The target was a bacterial cupin domain-containing protein.

Target sequence: MIHFFKEALEKLDGDRIYRLTAELKERIGMREQNDLLEIMEYTKEGYSPVIDFGTWRVAILNYCEELEPRNIHKFQKHEETDEIFVLLKGECILYVAEGTDTVGTIYSQSMEKNKLYNVKKSTWHSHTLSRDTMVLIVENRDTDLSNSPEIELTEEQRRFLAAAVVQRTKNDY

Starting nanobody, numbered sequentially along the chain: DVQLQESGGGLVQAGGSLRLSCAASGSLDLSYNLGWWRQAPGKEREFVARIDWRGETSLADSVKGRFTISIDSAENTLALQMNRLKPEDTAVYYCFAQRHWSYWGQGTQVTVSS

Predicted complex (target, then binder):
């Protein structure tokens, strides 16, 4: 018995052992933990989808230079989805605006942890992040450039966004 | 911000191949969603290919099996290898990068003659 077992092991290499194990698990219906529990993280800068399922998506938005207050120059809207924002760490100011084809009145909201902020579909919005900020986002999986127009802000509007950050900093001192 | 510049476009006969390159002023890495879009005359810009933060690629159905997207880290370029070209592939091809906002190149013309 040991002799036959030893011979079988000596005939296998890493790739063949892996493939054989996968085939055996499929035959008997066994699954690996990764098939049952998917664990994901995104630690690079900016926005990225992280988990897609069915019609929904969970994404992570990390700080990047584009999200510095003085660099914000656009709003975006998503015509086919609401977009939920959850502050995981750091500081985020969320901006939403009235208007359909133009940006009207802009409202600012400093985010707090443990709250869900649901930006309704077709709402002009943007945000600024401090350097150590991570935001969780939930939205429709099929959200992309084809259904998410961007619009350039006027100089006056850009100054409004920058002013809101300065005001918050003074209040928090 | 990243500035993008496409190259490699031109005139090619149907069935031929072209390789487009996109050079960037900053380091292209997988913190960007990188890709190619195209616009034919009188049509809206359409998706062609994308590579995400995990290095996974996605292609439009119309180009699957014919086009390949890749990153050359040594040259800091994004490439699109286009094989078995068809007249329907005639368009201006745009490189894009997105970390949060979209950055687009100026475009390069690809013309496929029958």
């Amino acid at each position: 018995m040991i002799h036959f077992f030893k011979e079988a092991l000596e005939k296998l290499d890493g790739d063949r052992i892996y493939r054989l194990t996968a085939e055996l698990k499929e035959r008997i219906g066994m699954r690996e933990q990764n098939d049952l529990l998917e664990i994901m993280e995104y630690t690079k800068e900016g926005y990225s989808p992280v988990i897609d399922f069915g019609t929904w998506r969970v994404a992570i938005l990390n700080y990047c230079e584009e999200l510095e207050p003085r660099n914000i120059h656009k709003f975006q809207k998503h015509e086919e989805t609401d977009e939920i924002f959850v502050l995981l760490k750091g500081e985020c100011i969320l901006y939403v605006a009235e208007g359909t084809d133009t940006v009207g009145t802009i409202y600012s909201q400093s985010m707090e942890k443990n709250k869900l902020y649901n930006v309704k579909k077709s709402t002009w919005h943007s945000h600024t992040l401090s350097r150590d900020t991570m935001v969780l986002i939930v939205e429709n999986r099929d959200t992309d450039l084809s259904n998410s127009p961007e619009i350039e802000l006027t100089e006056e509007q850009r100054r409004f966004l920058a002013a809101a950050v300065v005001q918050r900093t003074k209040n928090d001192y | 911000d990243v500035q993008l510049q496409e190259s490699g476009g031109g005139l090619v006969q149907a069935g031929g191949s072209l390789r487009l390159s996109c050079a960037a002023s900053g380091s292209l890495d997988l913190s960007y969603n990188l890709g190619w879009w195209r616009q034919a005359p009188g049509k809206e810009r359409e998706f062609v290919a994308r590579i995400d933060w995990r290095g996974e690629t996605s292609l439009a159905d119309s180009v699957k099996g014919r086009f390949t997207i890749s990153i050359d880290s040594a040259e800091n370029t994004l490439a699109l290898q286009m094989n078995r070209l068809k007249p329907e592939d005639t368009a201006v091809y745009y490189c894009f990068a997105q970390r949060h906002w979209s950055y687009w190149g100026q475009g390069t013309q690809v013309t496929v003659s029958s």

All structures and effects described here were predicted by computation and assessed at the binding interface, not measured.

Step 1 changed the nanobody's Asp29 to Phe, in CDR1. Predicted binding improved, and this became the baseline. Neither side chain made steady target contact, so the benefit was probably indirect. The pose shifted, bringing the binder's Leu30 against target Glu45 and its Tyr32 against target Tyr47, while its Trp53 lost some contacts.

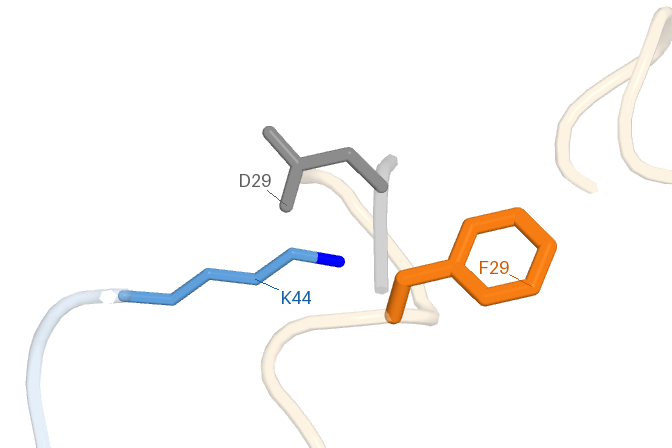
Asp29 to Phe with target Lys44, showing the old side chain in gray, the new one in orange and the target in blue. The close-ups each come from a single predicted structure, whose polar contacts are dashed; some don't hold up in repeat predictions, and the text doesn't count them.

Step 2 replaced Leu30 with Ala, also in CDR1. Predicted binding was essentially unchanged, and leucine stayed. It had rested against target Lys44 and Glu45, whereas alanine made no lasting contact, suggesting that this patch contributed little.

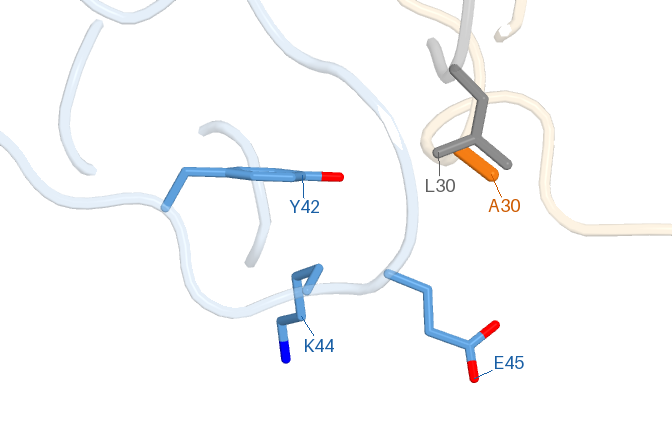
Leu30 to Ala with target Tyr42, Lys44 and Glu45.

Step 3, Trp101 to Gly in CDR3, was expected to reduce affinity and was dropped. The indole had lain against target Glu66, Leu67, Lys74, Phe75, Gln76 and Glu150. Glycine only grazed Glu150, and the pose moved. Losing so broad a contact surface was the likely cause.

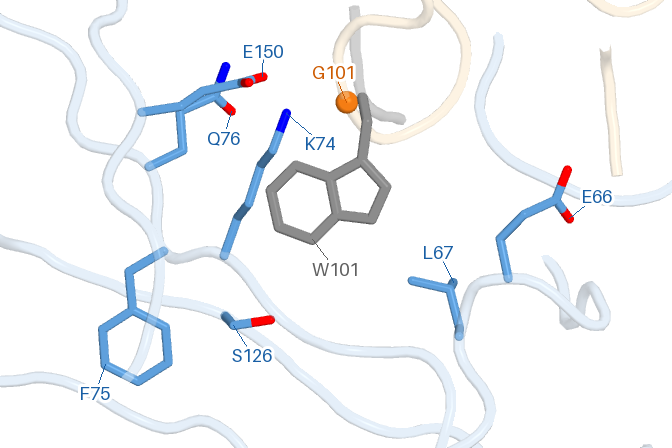
Trp101 to Gly with target Glu66, Leu67, Lys74, Phe75, Gln76 and Glu150.

In step 4, Phe96 to His in CDR3 left predicted binding about level, and the baseline stood. Both rings lay against target Leu145, which appeared to tolerate a more polar neighbor.

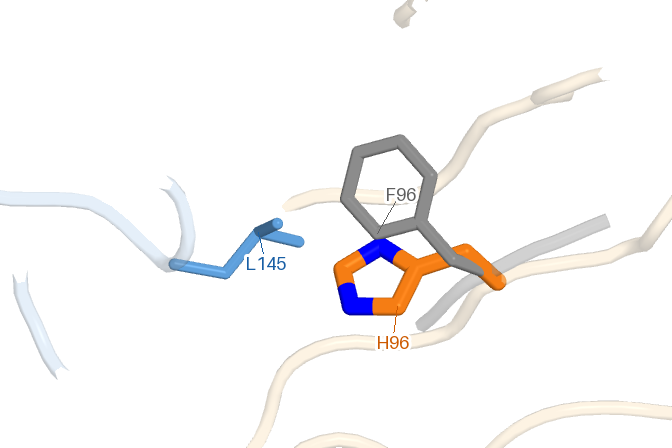
Phe96 to His with target Leu145.

Step 5 took His100 to Ile in CDR3. The replacement was expected to enhance affinity and entered the baseline. Histidine had touched target Leu67 and His127, while isoleucine met Leu67 and Cys64. A branched hydrocarbon plausibly suited these nonpolar neighbors better, although new contacts from the binder's Phe29 and Trp53 may also have helped.

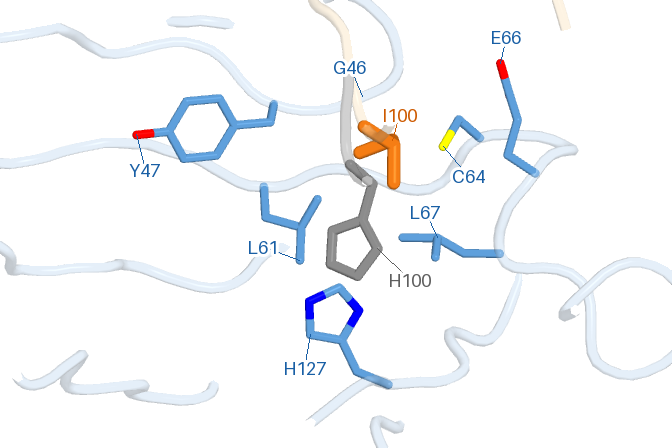
His100 to Ile with target Cys64, Leu67 and His127.

Step 6 combined Phe96 to Tyr with Gln98 to Glu, both in CDR3. Predicted binding improved, and both were carried forward. Tyrosine kept the ring contact with target Leu145. Glutamine had only brushed target Asp144 and Leu145, but glutamate settled against both and hydrogen-bonded to the Leu145 backbone. That bond may have outweighed repulsion from Asp144, though the pairing left each replacement's share unknown.

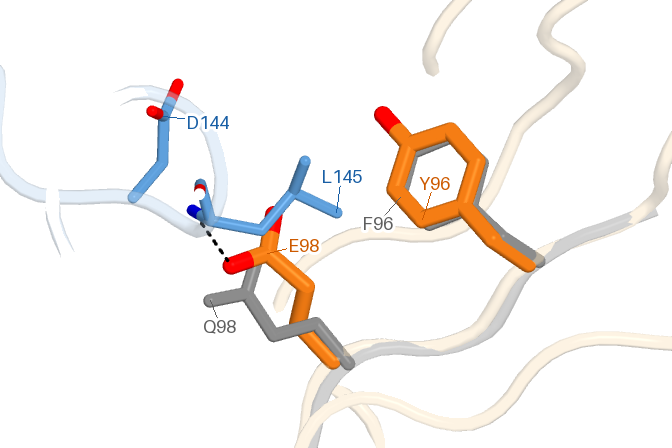
Phe96 to Tyr and Gln98 to Glu with target Asp144 and Leu145.

With Asn33 to Arg in CDR1, step 7 sharply reduced predicted binding and was discarded. Asparagine had skimmed target Asp144. Arginine hydrogen-bonded to the backbone of target Thr143 but brought its positive charge near target Arg57. The binder also lost the Trp53 hydrogen bond to target Asp52 and the Glu98 contact with target Asp144, so repulsion and disturbed neighbors may both have mattered.

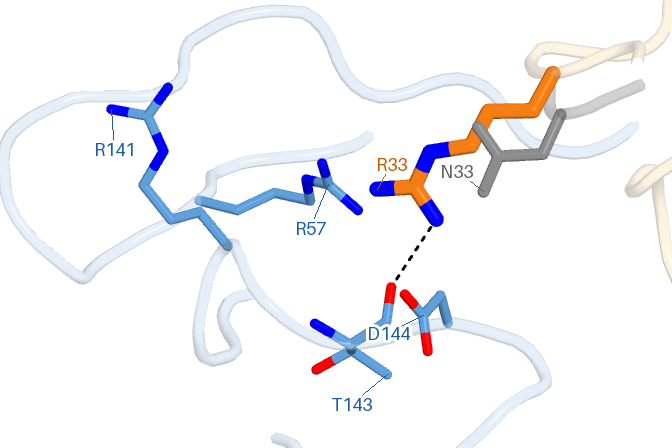
Asn33 to Arg with target Arg57, Thr143 and Asp144.

Step 8 changed Trp101 to Arg. Expected affinity fell steeply, and tryptophan was retained. Arginine exchanged the indole's broad contacts for a hydrogen bond to the backbone of target Asn71, and the binder's Ser102 lost a hydrogen bond to target Glu150. Despite the glutamates nearby, a flexible cation appeared to be a poor substitute for a flat ring.

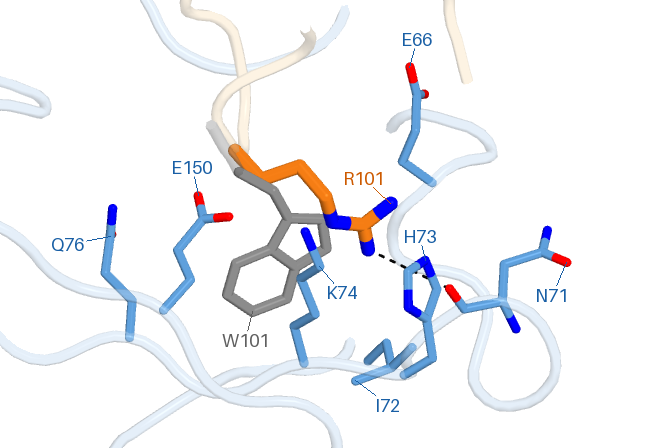
Trp101 to Arg with target Glu66, Asn71, Lys74, Gln76 and Glu150.

Step 9, Arg50 to Asn in CDR2, made no clear difference to predicted binding and was not adopted. Arginine had only marginal contact with target Asp144 and asparagine had no steady partner, so there was probably little to lose.

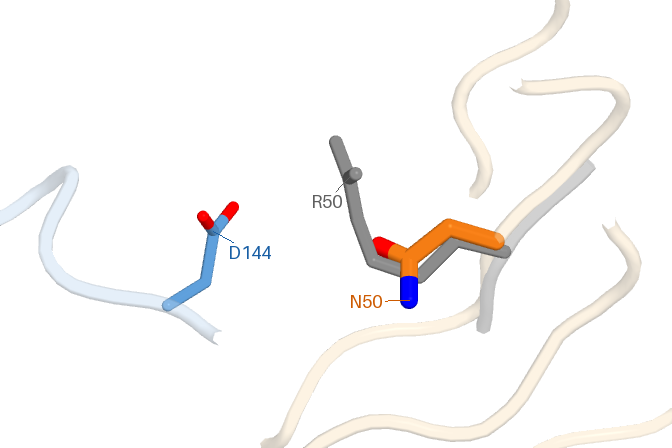
Arg50 to Asn with target Asp144.

In step 10, Tyr32 to Ile in CDR1 reduced predicted binding, leaving the baseline in place. Both residues touched target Tyr47 and Pro49, so the partners alone did not explain the result. A flat ring may have fitted those cyclic side chains better, and the binder's Trp53 also lost its hydrogen bond to target Asp52.

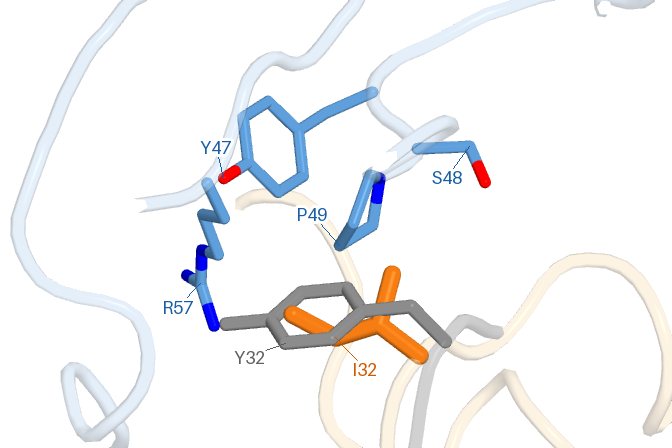
Tyr32 to Ile with target Tyr47 and Pro49.

Step 11 replaced Trp101 with Asp. This was expected to reduce affinity greatly and was set aside. Of the indole's close contacts, aspartate kept only target Lys74, and its negative charge sat near target Glu150. Repulsion probably compounded the loss of surface.

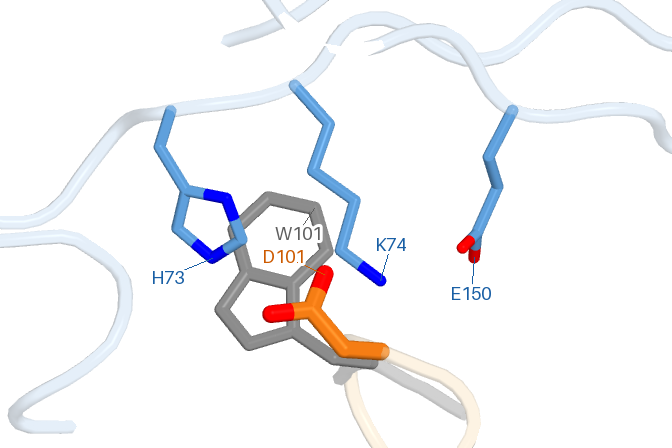
Trp101 to Asp with target His73, Lys74 and Glu150, the old binder laid onto the new pose.

For step 12, Arg50 to Lys, predicted binding held roughly steady, and arginine remained. Lysine formed a salt bridge with target Asp144 as the pose shifted. A new ion pair can bring little net gain, since both charges must give up some hydration, and that may have applied here.

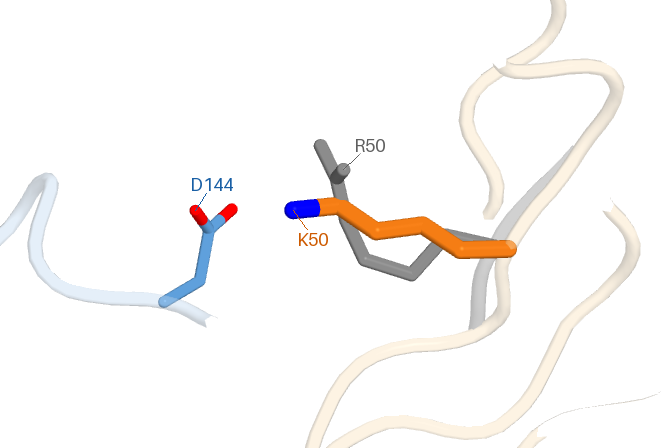
Arg50 to Lys with target Asp144.

Step 13 changed Glu98 to Arg. Predicted binding was much reduced, and glutamate stayed. Reversing the charge might have seemed a good match for target Asp144, but arginine hydrogen-bonded to target Gln76 instead. It gave up the contacts with Asp144 and Leu145, including the backbone bond, suggesting that fit counted for more than charge.

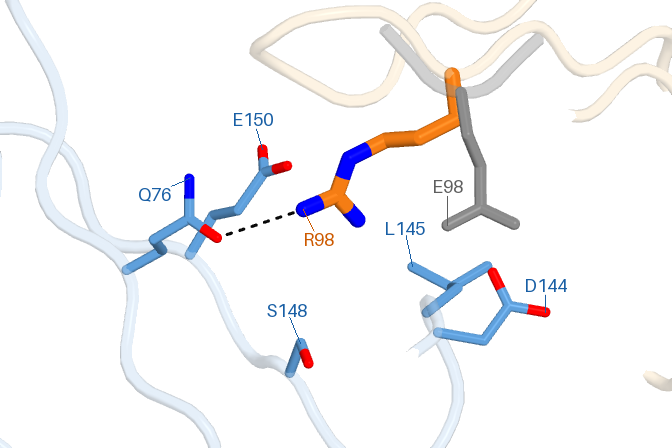
Glu98 to Arg with target Gln76, Asp144 and Leu145.

Step 14, Glu98 to Ala, was expected to reduce affinity and was not kept. Alanine removed the like-charge pairing with target Asp144 but made no steady contact of its own. This supported the inference that glutamate's close fit and backbone hydrogen bond were worth their electrostatic cost.

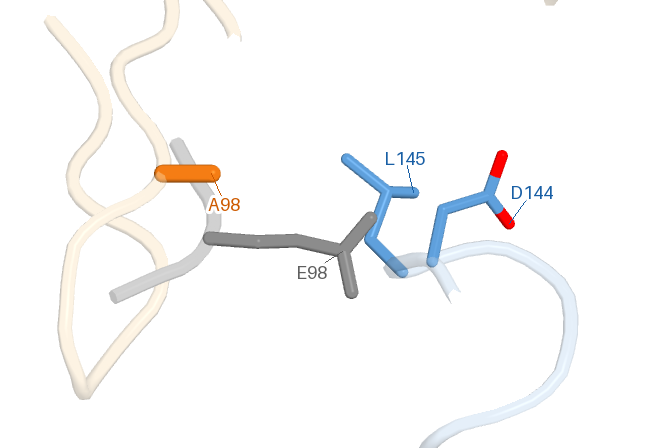
Glu98 to Ala with target Asp144 and Leu145.

Step 15 paired Glu98 to Phe with Trp101 to Tyr. Predicted binding dropped markedly, and neither was carried forward. Phenylalanine still touched target Asp144 and Leu145, but its ring could not supply the hydrogen bond. Tyrosine reached only target Lys74 and Glu150, and the pose shifted. Either change, or both, could have caused the decline.

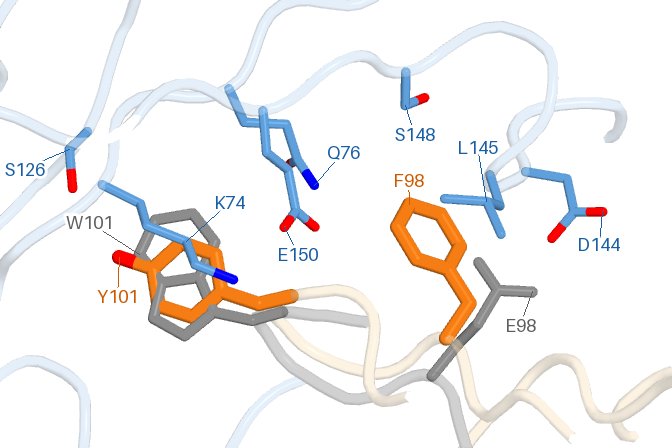
Glu98 to Phe and Trp101 to Tyr with target Lys74, Asp144, Leu145 and Glu150.

In step 16, Leu30 to Ser together with Tyr32 to Phe reduced predicted binding, so the baseline held. Serine left target Lys44 and Glu45 and just grazed Tyr47, while phenylalanine kept the contacts with target Tyr47 and Pro49. The binder's Trp53 again lost its hydrogen bond to target Asp52. The earlier tolerance of alanine at position 30 hinted that tyrosine's hydroxyl mattered, but neither replacement was tested alone.

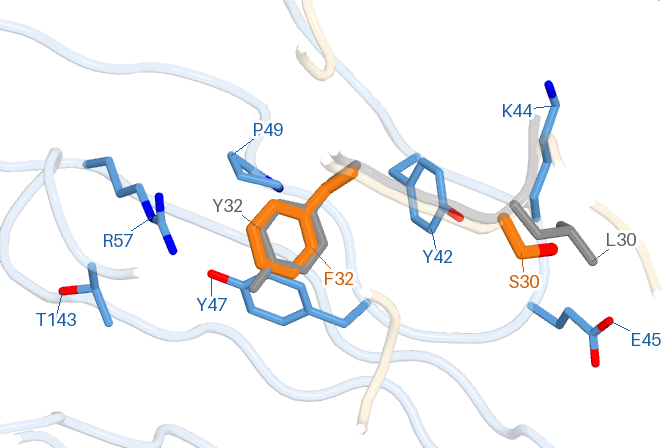
Leu30 to Ser and Tyr32 to Phe with target Lys44, Glu45, Tyr47 and Pro49.

Step 17 took Arg54 to Lys in CDR2. Expected affinity stayed about the same, and the replacement was not adopted. Arginine had lightly touched target Glu38, Val50, Ile51 and Asp52. Lysine, in a shifted pose, lay near the like charge of target Arg141. Neither appeared to anchor the binder.

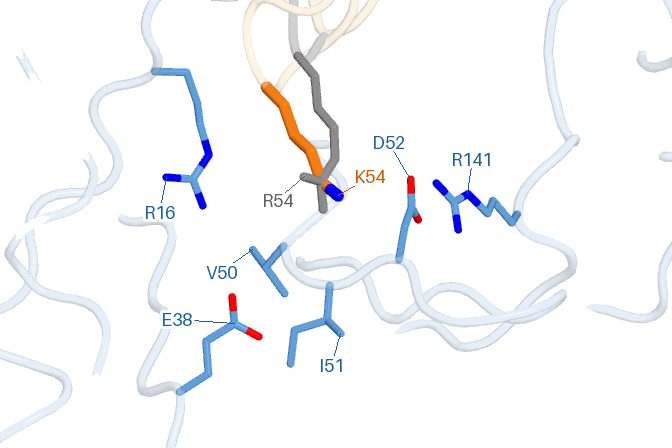
Arg54 to Lys with target Glu38, Val50, Ile51, Asp52 and Arg141.

The best design overall was the baseline from step 6, carrying Asp29 to Phe, Phe96 to Tyr, Gln98 to Glu and His100 to Ile. Its predicted binding was far better than that of the start, and its interface was modelled with confidence.

Final sequence: DVQLQESGGGLVQAGGSLRLSCAASGSLFLSYNLGWWRQAPGKEREFVARIDWRGETSLADSVKGRFTISIDSAENTLALQMNRLKPEDTAVYYCYAERIWSYWGQGTQVTVSS

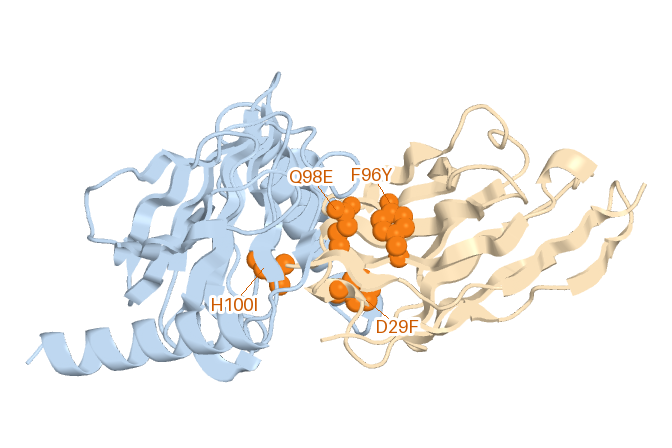
The whole final complex, with the target in pale blue, the binder in pale orange and the side chains that differ from the start as orange spheres.

Against this target, the predictions favored an interface built largely on CDR3. They called for the broad ring of Trp101 against target Glu66, Lys74, Phe75, Gln76 and Glu150, and a nonpolar Ile100 beside target Leu67. They also favored Glu98, hydrogen-bonded to the backbone of target Leu145, whose side chain met the binder's rings at Tyr96, Trp37 and Trp104.

Outside CDR3, the models preferred Tyr32 against target Tyr47 and Pro49, and Phe over Asp at position 29, apparently for indirect reasons. The binder's Trp53 lay along target Pro49 to Asp52 and its Ser102 hydrogen-bonded to target Glu150, though neither was varied. Binder positions 30, 50 and 54 tolerated the single replacements tried. The predictions argued against small or charged residues at 101, alanine or arginine at 98, isoleucine at 32 and arginine at 33, and against trading a close fit for a seemingly better charge match.